Ranking nanobody variants against nuclear transport factor 2

The target was nuclear transport factor 2: MAESPMWEQVGASFVHLYYRHFDADRVQLSALYTEASCLSWEGEQFQGKSAIMEKMLNLPFQKIQHSITSQDHQPAPDNCILSMVVGQLKVDEEPVMGFHQLFILKNMNDKWICTNDIFRLALYNFA

The starting binder was a nanobody of 120 residues: EVQLVESGGGLVQAGGSLRLSCAASGFKSRVPETDWYRQAPGKQRVVVASITVFVMTIYSNSVKGRFTISRDNAKNTVYLQMNSLKPEDTAVYYCAAPEDIKSSRSREYWGQGTQVTVSS

Here is the predicted structure of the unmutated complex.
């Protein structure tokens, strides 16, 4: 009972590393993607490390801080790991916003890489 | 008690190499992530390389291709191999490890730092 499953440990390690570097210097995230990786950002698709990193670097803010509220991890087919993150982010001096992000992680040559990445702001229009 | 101890710093000429070590003790389990930071005189402390227990690594752009982070699980030690050193690499180098990687409010443990001085 002292240790969580391997997929939970890998997923949590990836999530922590990801947002730390996203907030500090997001150009460095290129190490976590390959040309086979795919990003969906608010419904827009980006295929391959080059396109993904171009999107990340053109995001319209100077400062960002992520705060993780919860995360869930599952084993997925082909020895992949599914990781889902729910949290909040603050860009520049704007109000805090909720977000969801989903990652598929695959071990390739003893390295865990992100093959799929889906990001959404958690925008609700309830009155 | 949790401790991180850096070693391997020193004075080296530009183009030279150094290997820093970060030895961890007192953790209840394997350290899930270890990060190397550096702080140049008058500057903010910035992360230069990170490694997880699952060998996920990230480098800052300023050191990519020159520095290599690695770990030895048997010794609970993380290394930073620093090659092709430049005067701008002069800084105090710190290793750090988060208390809990699952909490966004996690504290970090820090070593005392090791000085690296690169002369031209």
């Amino acid at each position: 009972m002292a240790e969580s499953p391997m997929w939970e440990q890998v997923g949590a390690s990836f999530v922590h590393l990801y947002y730390r570097h996203f907030d500090a210097d997001r150009v460095q995230l290129s190490a976590l993607y390959t040309e086979a990786s795919c990003l969906s950002w608010e419904g827009e698709q980006f295929q391959g490390k080059s396109a993904i990193m171009e999107k990340m670097l053109n995001l319209p803010f100077q400062k960002i801080q992520h705060s993780i509220t919860s995360q869930d991890h599952q084993p997925a087919p082909d020895n992949c790991i599914l990781s889902m993150v729910v949290g909040q982010l603050k860009v520049d001096e704007e109000p805090v916003m909720g977000f969801h992000q989903l990652f598929i992680l695959k071990n390739m040559n003893d390295k865990w890489i992100c093959t799929n990445d889906i990001f959404r702001l958690a925008l609700y229009n309830f009155a | 008690e949790v401790q991180l101890v850096e070693s391997g710093g020193g004075l080296v000429q530009a183009g030279g190499s150094l290997r820093l070590s970060c030895a961890a003790s007192g953790f209840k389990s394997r350290v899930p992530e270890t990060d190397w930071y550096r702080q140049a005189p008058g500057k903010q402390r910035v992360v230069v390389a990170s490694i997880t227990v699952f060998v996920m690594t990230i480098y800052s752009n300023s050191v990519k291709g020159r520095f290599t982070i690695s770990r030895d699980n048997a010794k609970n030690t993380v290394y930073l191999q620093m090659n092709s050193l430049k005067p701008e690499d002069t800084a105090v180098y710190y290793c750090a490890a988060p208390e809990d990687i699952k909490s966004s409010r996690s504290r970090e443990y820090w070593g005392q730092g090791t000085q690296v001085t690169v002369s031209s």

The site was mostly helical, including the target's Ala12, Ser13, His16, Leu17, Arg20, His21 and Leu32, with strand residues such as Gln71 and Trp112 alongside. Residues are numbered sequentially along each chain, not by an antibody scheme. All structures and binding outcomes here were computed, and none was measured. Each trial made one or more swaps in the template, meaning the best design so far.

Trial 1 put lysine in place of the binder's Pro98, in CDR3. The starting design could not be placed reliably on the target, so the proline had no known partners. The swap was predicted to disfavor complex formation. The variant's placement was also uncertain, although losing a proline may have loosened the loop.

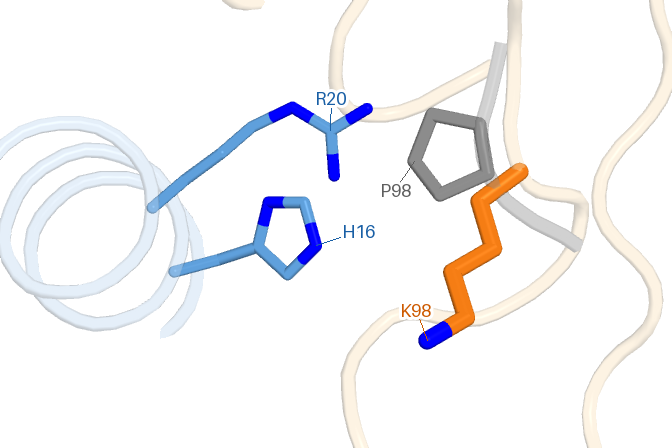
Lysine (orange) in place of binder Pro98 (gray), with target His16 and Arg20 in blue. The close-ups each come from a single predicted structure, whose polar contacts are dashed; the text follows the consensus of the predictions, so the two can differ.

Trial 2 put asparagine in place of Lys102, another CDR3 residue with undefined contacts. After this swap, the binder was expected to hold the target more loosely than the template did. A positive charge was gone, but no dependable structure showed whether that was the cause.

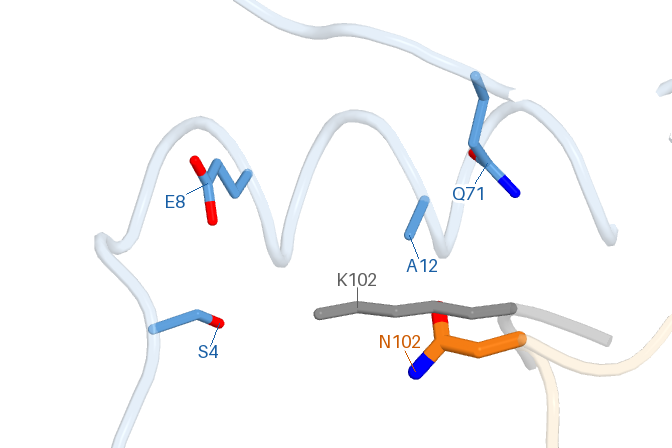
Asparagine in place of binder Lys102, with target Ser4, Glu8, Ala12 and Gln71.

Trial 3 put aspartate in place of Ser50 in CDR2, whose partners were likewise unknown. Put simply, the swap made the binder stick less tightly in the prediction. The complex stayed unresolved, so the cost of burying a charge was only a possible reason.

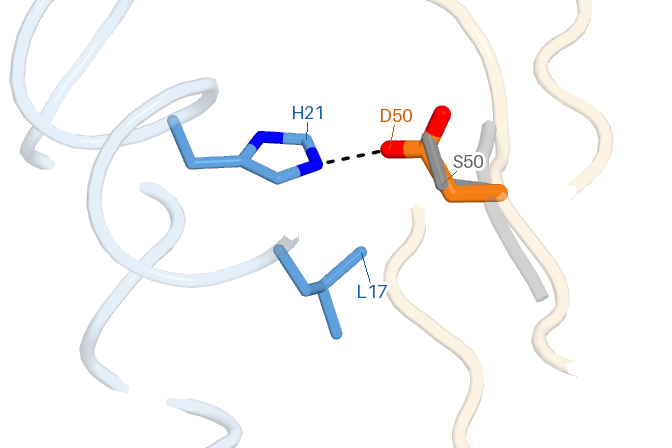
Aspartate in place of binder Ser50, with target Leu17 and His21.

Trial 4 combined glycine in place of Asp35 in CDR1 with isoleucine in place of Thr52 in CDR2, neither with assignable contacts. If these swaps went ahead, the template was predicted to remain the better binder. No clear binding mode emerged, and neither swap could be blamed individually.

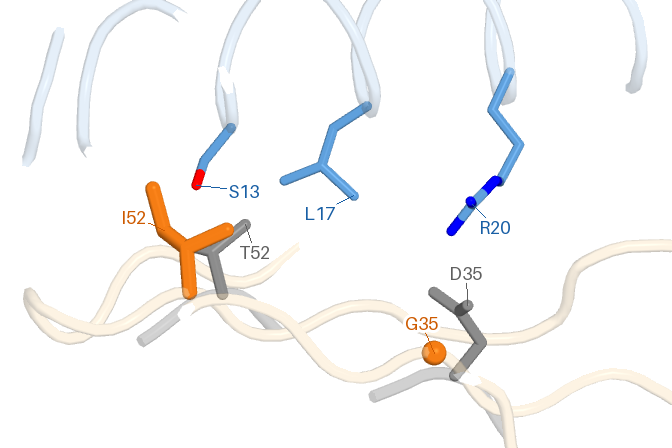
Glycine and isoleucine in place of binder Asp35 and Thr52, with target Ser13, Leu17 and Arg20.

Trial 5 put tyrosine in place of Phe54 in CDR2 and glutamine in place of Glu108 in CDR3, again without known partners. Against the template, the computed outcome was flat for binding, and the pair was not kept. Both swaps roughly preserved side-chain shape, and the placement remained uncertain.

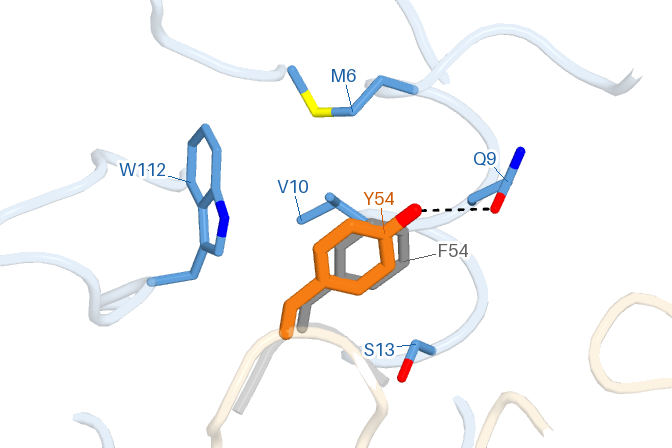
Tyrosine in place of binder Phe54, with target Met6, Gln9, Val10, Ser13 and Trp112.

Trial 6 put histidine in place of Ile58 in CDR2, whose contacts were also undefined. By prediction, the swap likely disfavored complex formation. A polar ring may have been a poor substitute for a hydrophobic side chain, though no reliable interface was available to check.

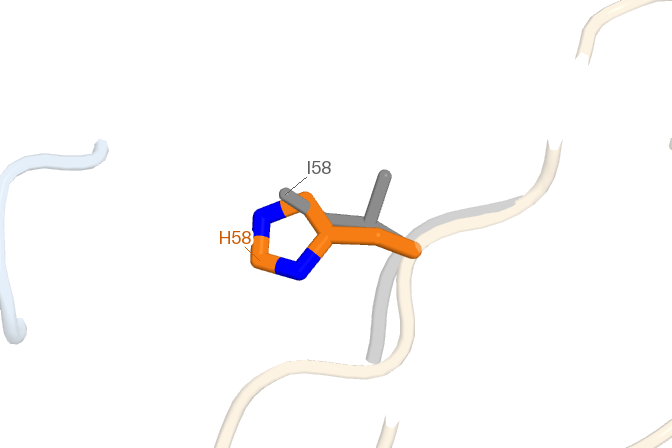
Histidine in place of binder Ile58, with the old binder laid onto the new pose and no target residue near enough to draw.

Trial 7 put phenylalanine in place of Val55 in CDR2, which had no established partners. After the swap, the modelled binder held the target more tightly than the template did, and it became the new template. Contacts could now be read from the complex, yet Phe55 made no consistent one with the target, leaving the gain unexplained.

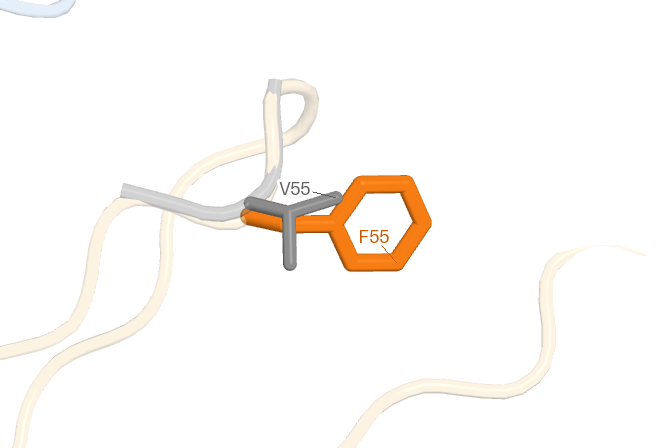
Phenylalanine in place of binder Val55, with no target residue near enough to draw.

Trial 8 put valine in place of Ile101 in CDR3, which rested against the target's Ala12, Ser13 and His16. In short, the binder was predicted to stick about as before, and isoleucine stayed. Valine kept Ala12 and His16 but lost Ser13, while the binder's Glu33 gained contact with target Leu17. A slightly smaller hydrophobic residue apparently sufficed.

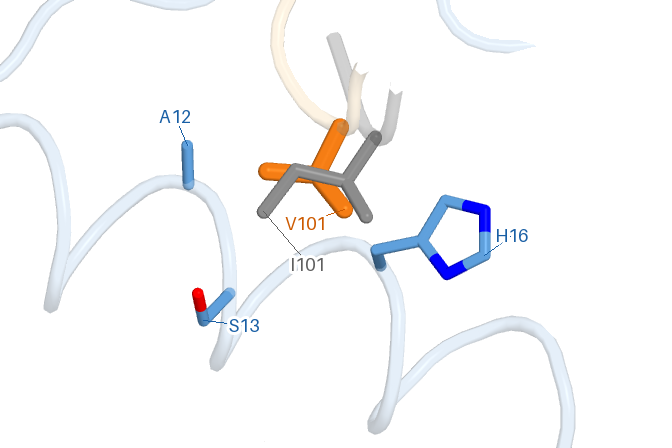
Valine in place of binder Ile101, with target Ala12, Ser13 and His16.

Trial 9 put isoleucine in place of Asp100, a CDR3 residue with no lasting target contact. If this swap went ahead, the template was expected to be by far the better binder. The variant no longer had a well-defined position on the target. Aspartate may have supported the loop's shape or suited a solvent-facing spot, but direct contacts offered no explanation.

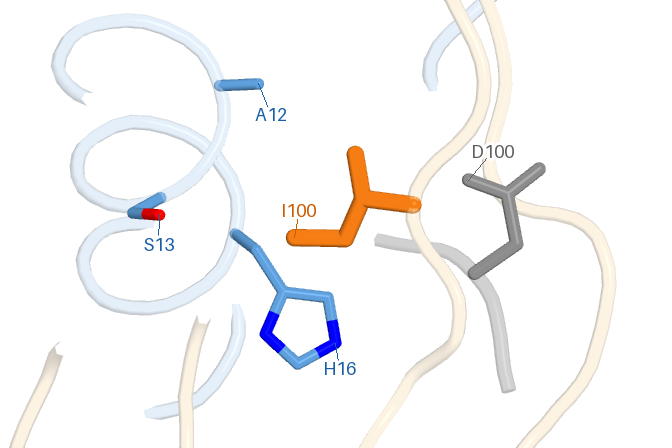
Isoleucine in place of binder Asp100, with target Ala12, Ser13 and His16.

Trial 10 put isoleucine in place of Glu33 in CDR1, which formed a hydrogen bond to target His16 and a salt bridge with target Arg20. Against the template, the computed outcome was strongly positive for binding, and the swap was carried forward. Ile33 lay against target His16 and Leu17. The binder's Asp35 gained a hydrogen bond to His16, and its Val47 met Arg20. Binder Met56 shifted from target Ser13 to Leu17, and binder Lys102 left target Ala12. The likely lesson was that the surface around Leu17 suited a hydrophobic partner, while a neighboring residue could satisfy the histidine. An existing salt bridge was not necessarily the best use of a position.

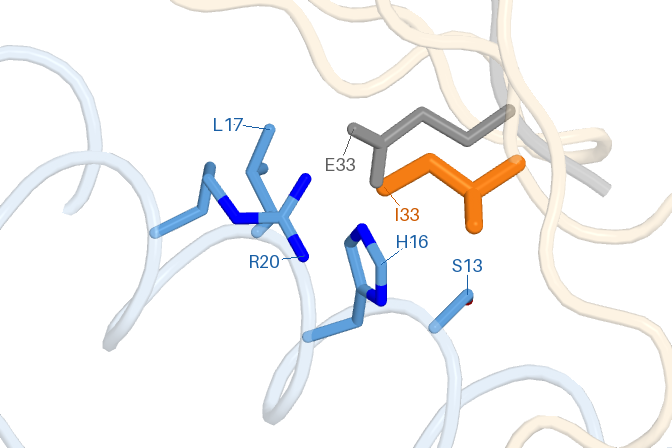
Isoleucine in place of binder Glu33, with target Ser13, His16, Leu17 and Arg20.

Trial 11 put threonine in place of the binder's Ile58, which nestled among target Leu17, His21, Gln28 and Leu32. The swap was predicted to disfavor complex formation strongly. The binder could no longer be placed with confidence. Threonine is smaller and more polar, so it probably covered the two leucines poorly, a reading consistent with the earlier histidine result.

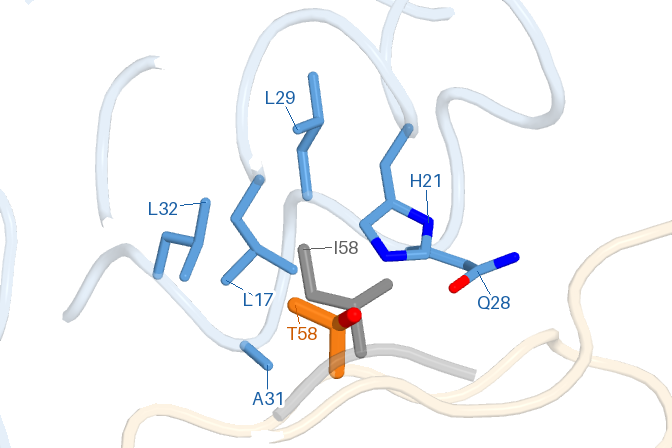
Threonine in place of binder Ile58, with target Leu17, His21, Gln28 and Leu32.

Trial 12 put tyrosine in place of the binder's Phe54, which touched target Met6, Gln9 and Val10, and leucine in place of Ile58, on the patch just described. After these swaps, the binder was predicted to hold on more tightly than the template did, and both were kept. Tyr54 retained the same partners, while Leu58 kept target Leu17, His21 and Leu32 but not Gln28. Binder Ser50 and Thr52 stopped packing against target His21 and Leu17, respectively. Leucine may have fitted the hydrophobic patch better, but the contacts did not explain the gain, and neither swap was tested alone.

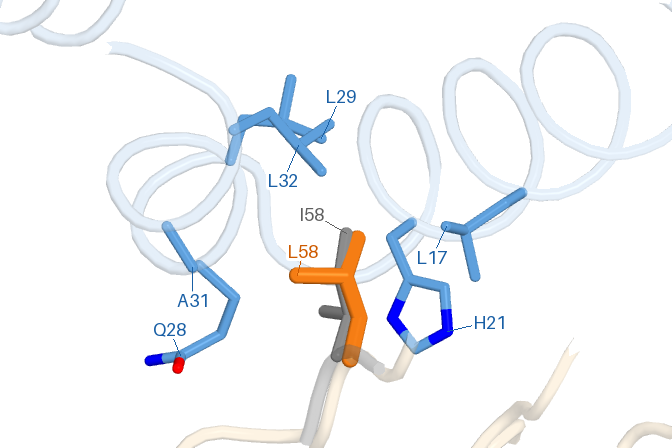
Leucine in place of binder Ile58, with target Leu17, His21, Gln28 and Leu32.

Trial 13 put alanine in place of Met56 in CDR2, which by then leaned on target Phe14 and Trp112, and isoleucine in place of binder Asp100, still without a steady partner. Put simply, the pair made the modelled binder stick far less tightly. Ala56 only grazed target Leu17, and Ile100 reached target Ala12. Binder Ile101 and Lys102 lost their packing with target Ser13 and Gln71, respectively. Losing methionine's reach to the aromatic rings plausibly hurt, but the Asp100 swap had already been very costly alone, so the blame could not be divided.

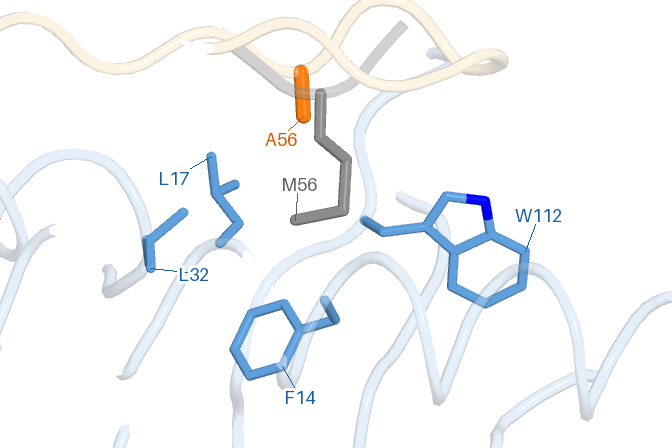
Alanine in place of binder Met56, with target Phe14, Leu17, Leu32 and Trp112.

Trial 14 put valine in place of the binder's Pro98, which sat against target His16. If the swap went ahead, the template was predicted to remain the better binder. Valine still touched His16, so the contacts did not account for the drop. Since lysine had also fared worse here, proline's restraint of the backbone may have been what mattered.

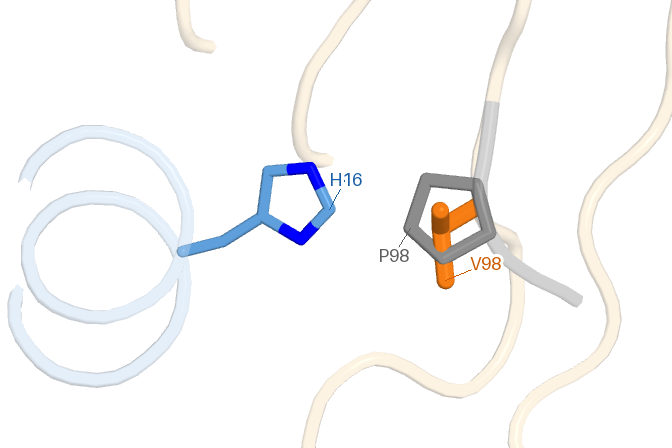
Valine in place of binder Pro98, with target His16.

Trial 15 put proline in place of the binder's Ile101, which touched target Ala12, Ser13 and His16 and made a backbone hydrogen bond to Gln71. Compared with the template, the computed outcome was flat for binding, so the swap was not adopted. Proline kept only Ala12 and the hydrogen bond. As with valine, this suggested that isoleucine's extra reach contributed little.

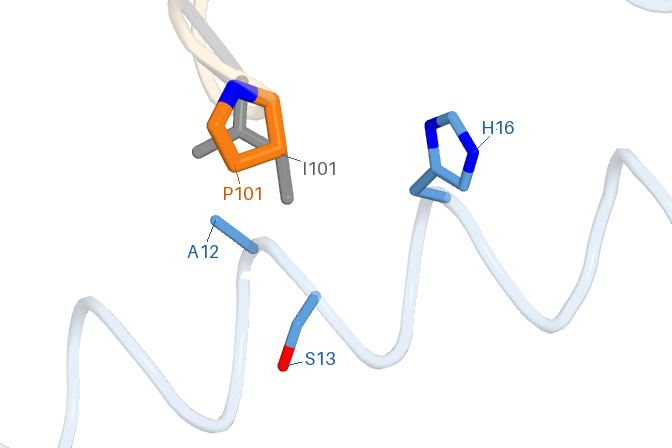
Proline in place of binder Ile101, with target Ala12, Ser13 and His16.

Trial 16 put serine in place of the binder's Thr52, which contacted target Ser13, and isoleucine in place of Asp100, which had no regular partner. The pair was predicted to disfavor complex formation. Ser52 only brushed Ser13, and Ile100 found no stable contact. Binder Ile33, Asp35 and Ser50 gained packing against target Ser13, His16 and Leu17, respectively, so added contacts did not guarantee a better rank. Every variant carrying Ile100 had fared worse, making it a suspect, but serine's share was unknown.

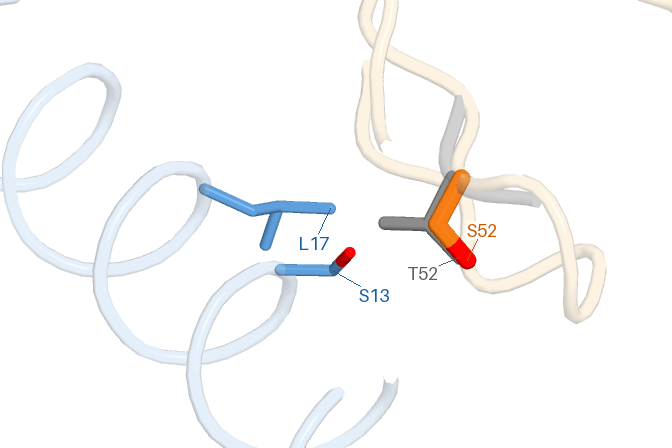
Serine in place of binder Thr52, with target Ser13 and Leu17.

The best design overall carried isoleucine in place of Glu33, tyrosine in place of Phe54, phenylalanine in place of Val55 and leucine in place of Ile58. It had a confidently modelled interface and was predicted to bind far better than the start.

Its sequence was: EVQLVESGGGLVQAGGSLRLSCAASGFKSRVPITDWYRQAPGKQRVVVASITVYFMTLYSNSVKGRFTISRDNAKNTVYLQMNSLKPEDTAVYYCAAPEDIKSSRSREYWGQGTQVTVSS

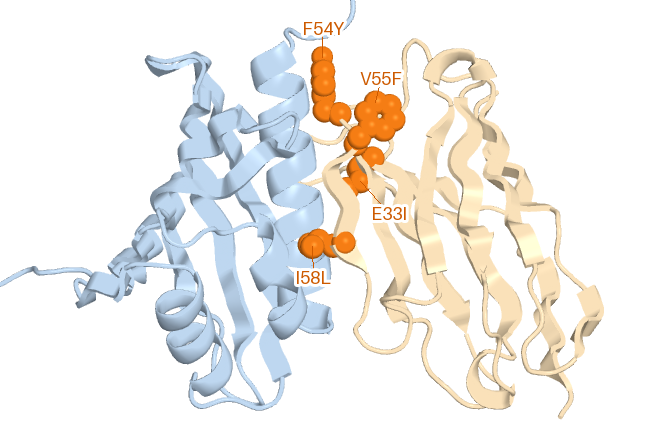
The whole final complex, with the target in pale blue, the binder in pale orange and the side chains that differ from the start as orange spheres.

The predictions favored hydrophobic cover for the target's helical face: isoleucine at binder position 33 against target His16 and Leu17, and leucine or isoleucine at 58 against Leu17, His21 and Leu32. The best design also set an aromatic ring at 54 against target Met6 and Val10, and a long methionine at 56 against Phe14 and Trp112, though neither contribution was isolated. Polar contacts completed the modelled interface, with binder Asp35, Tyr37 and Glu108 engaging target Arg20, and binder Arg30 and Lys102 pairing with target Glu3 and Glu8.

Within the binder, the predictions also favored Phe55, Pro98 and Asp100 for reasons the contacts did not reveal, while position 101 accepted isoleucine, valine or proline. They argued against glutamate at 33, aspartate at 50, histidine or threonine at 58, lysine or valine at 98, isoleucine at 100 and asparagine at 102.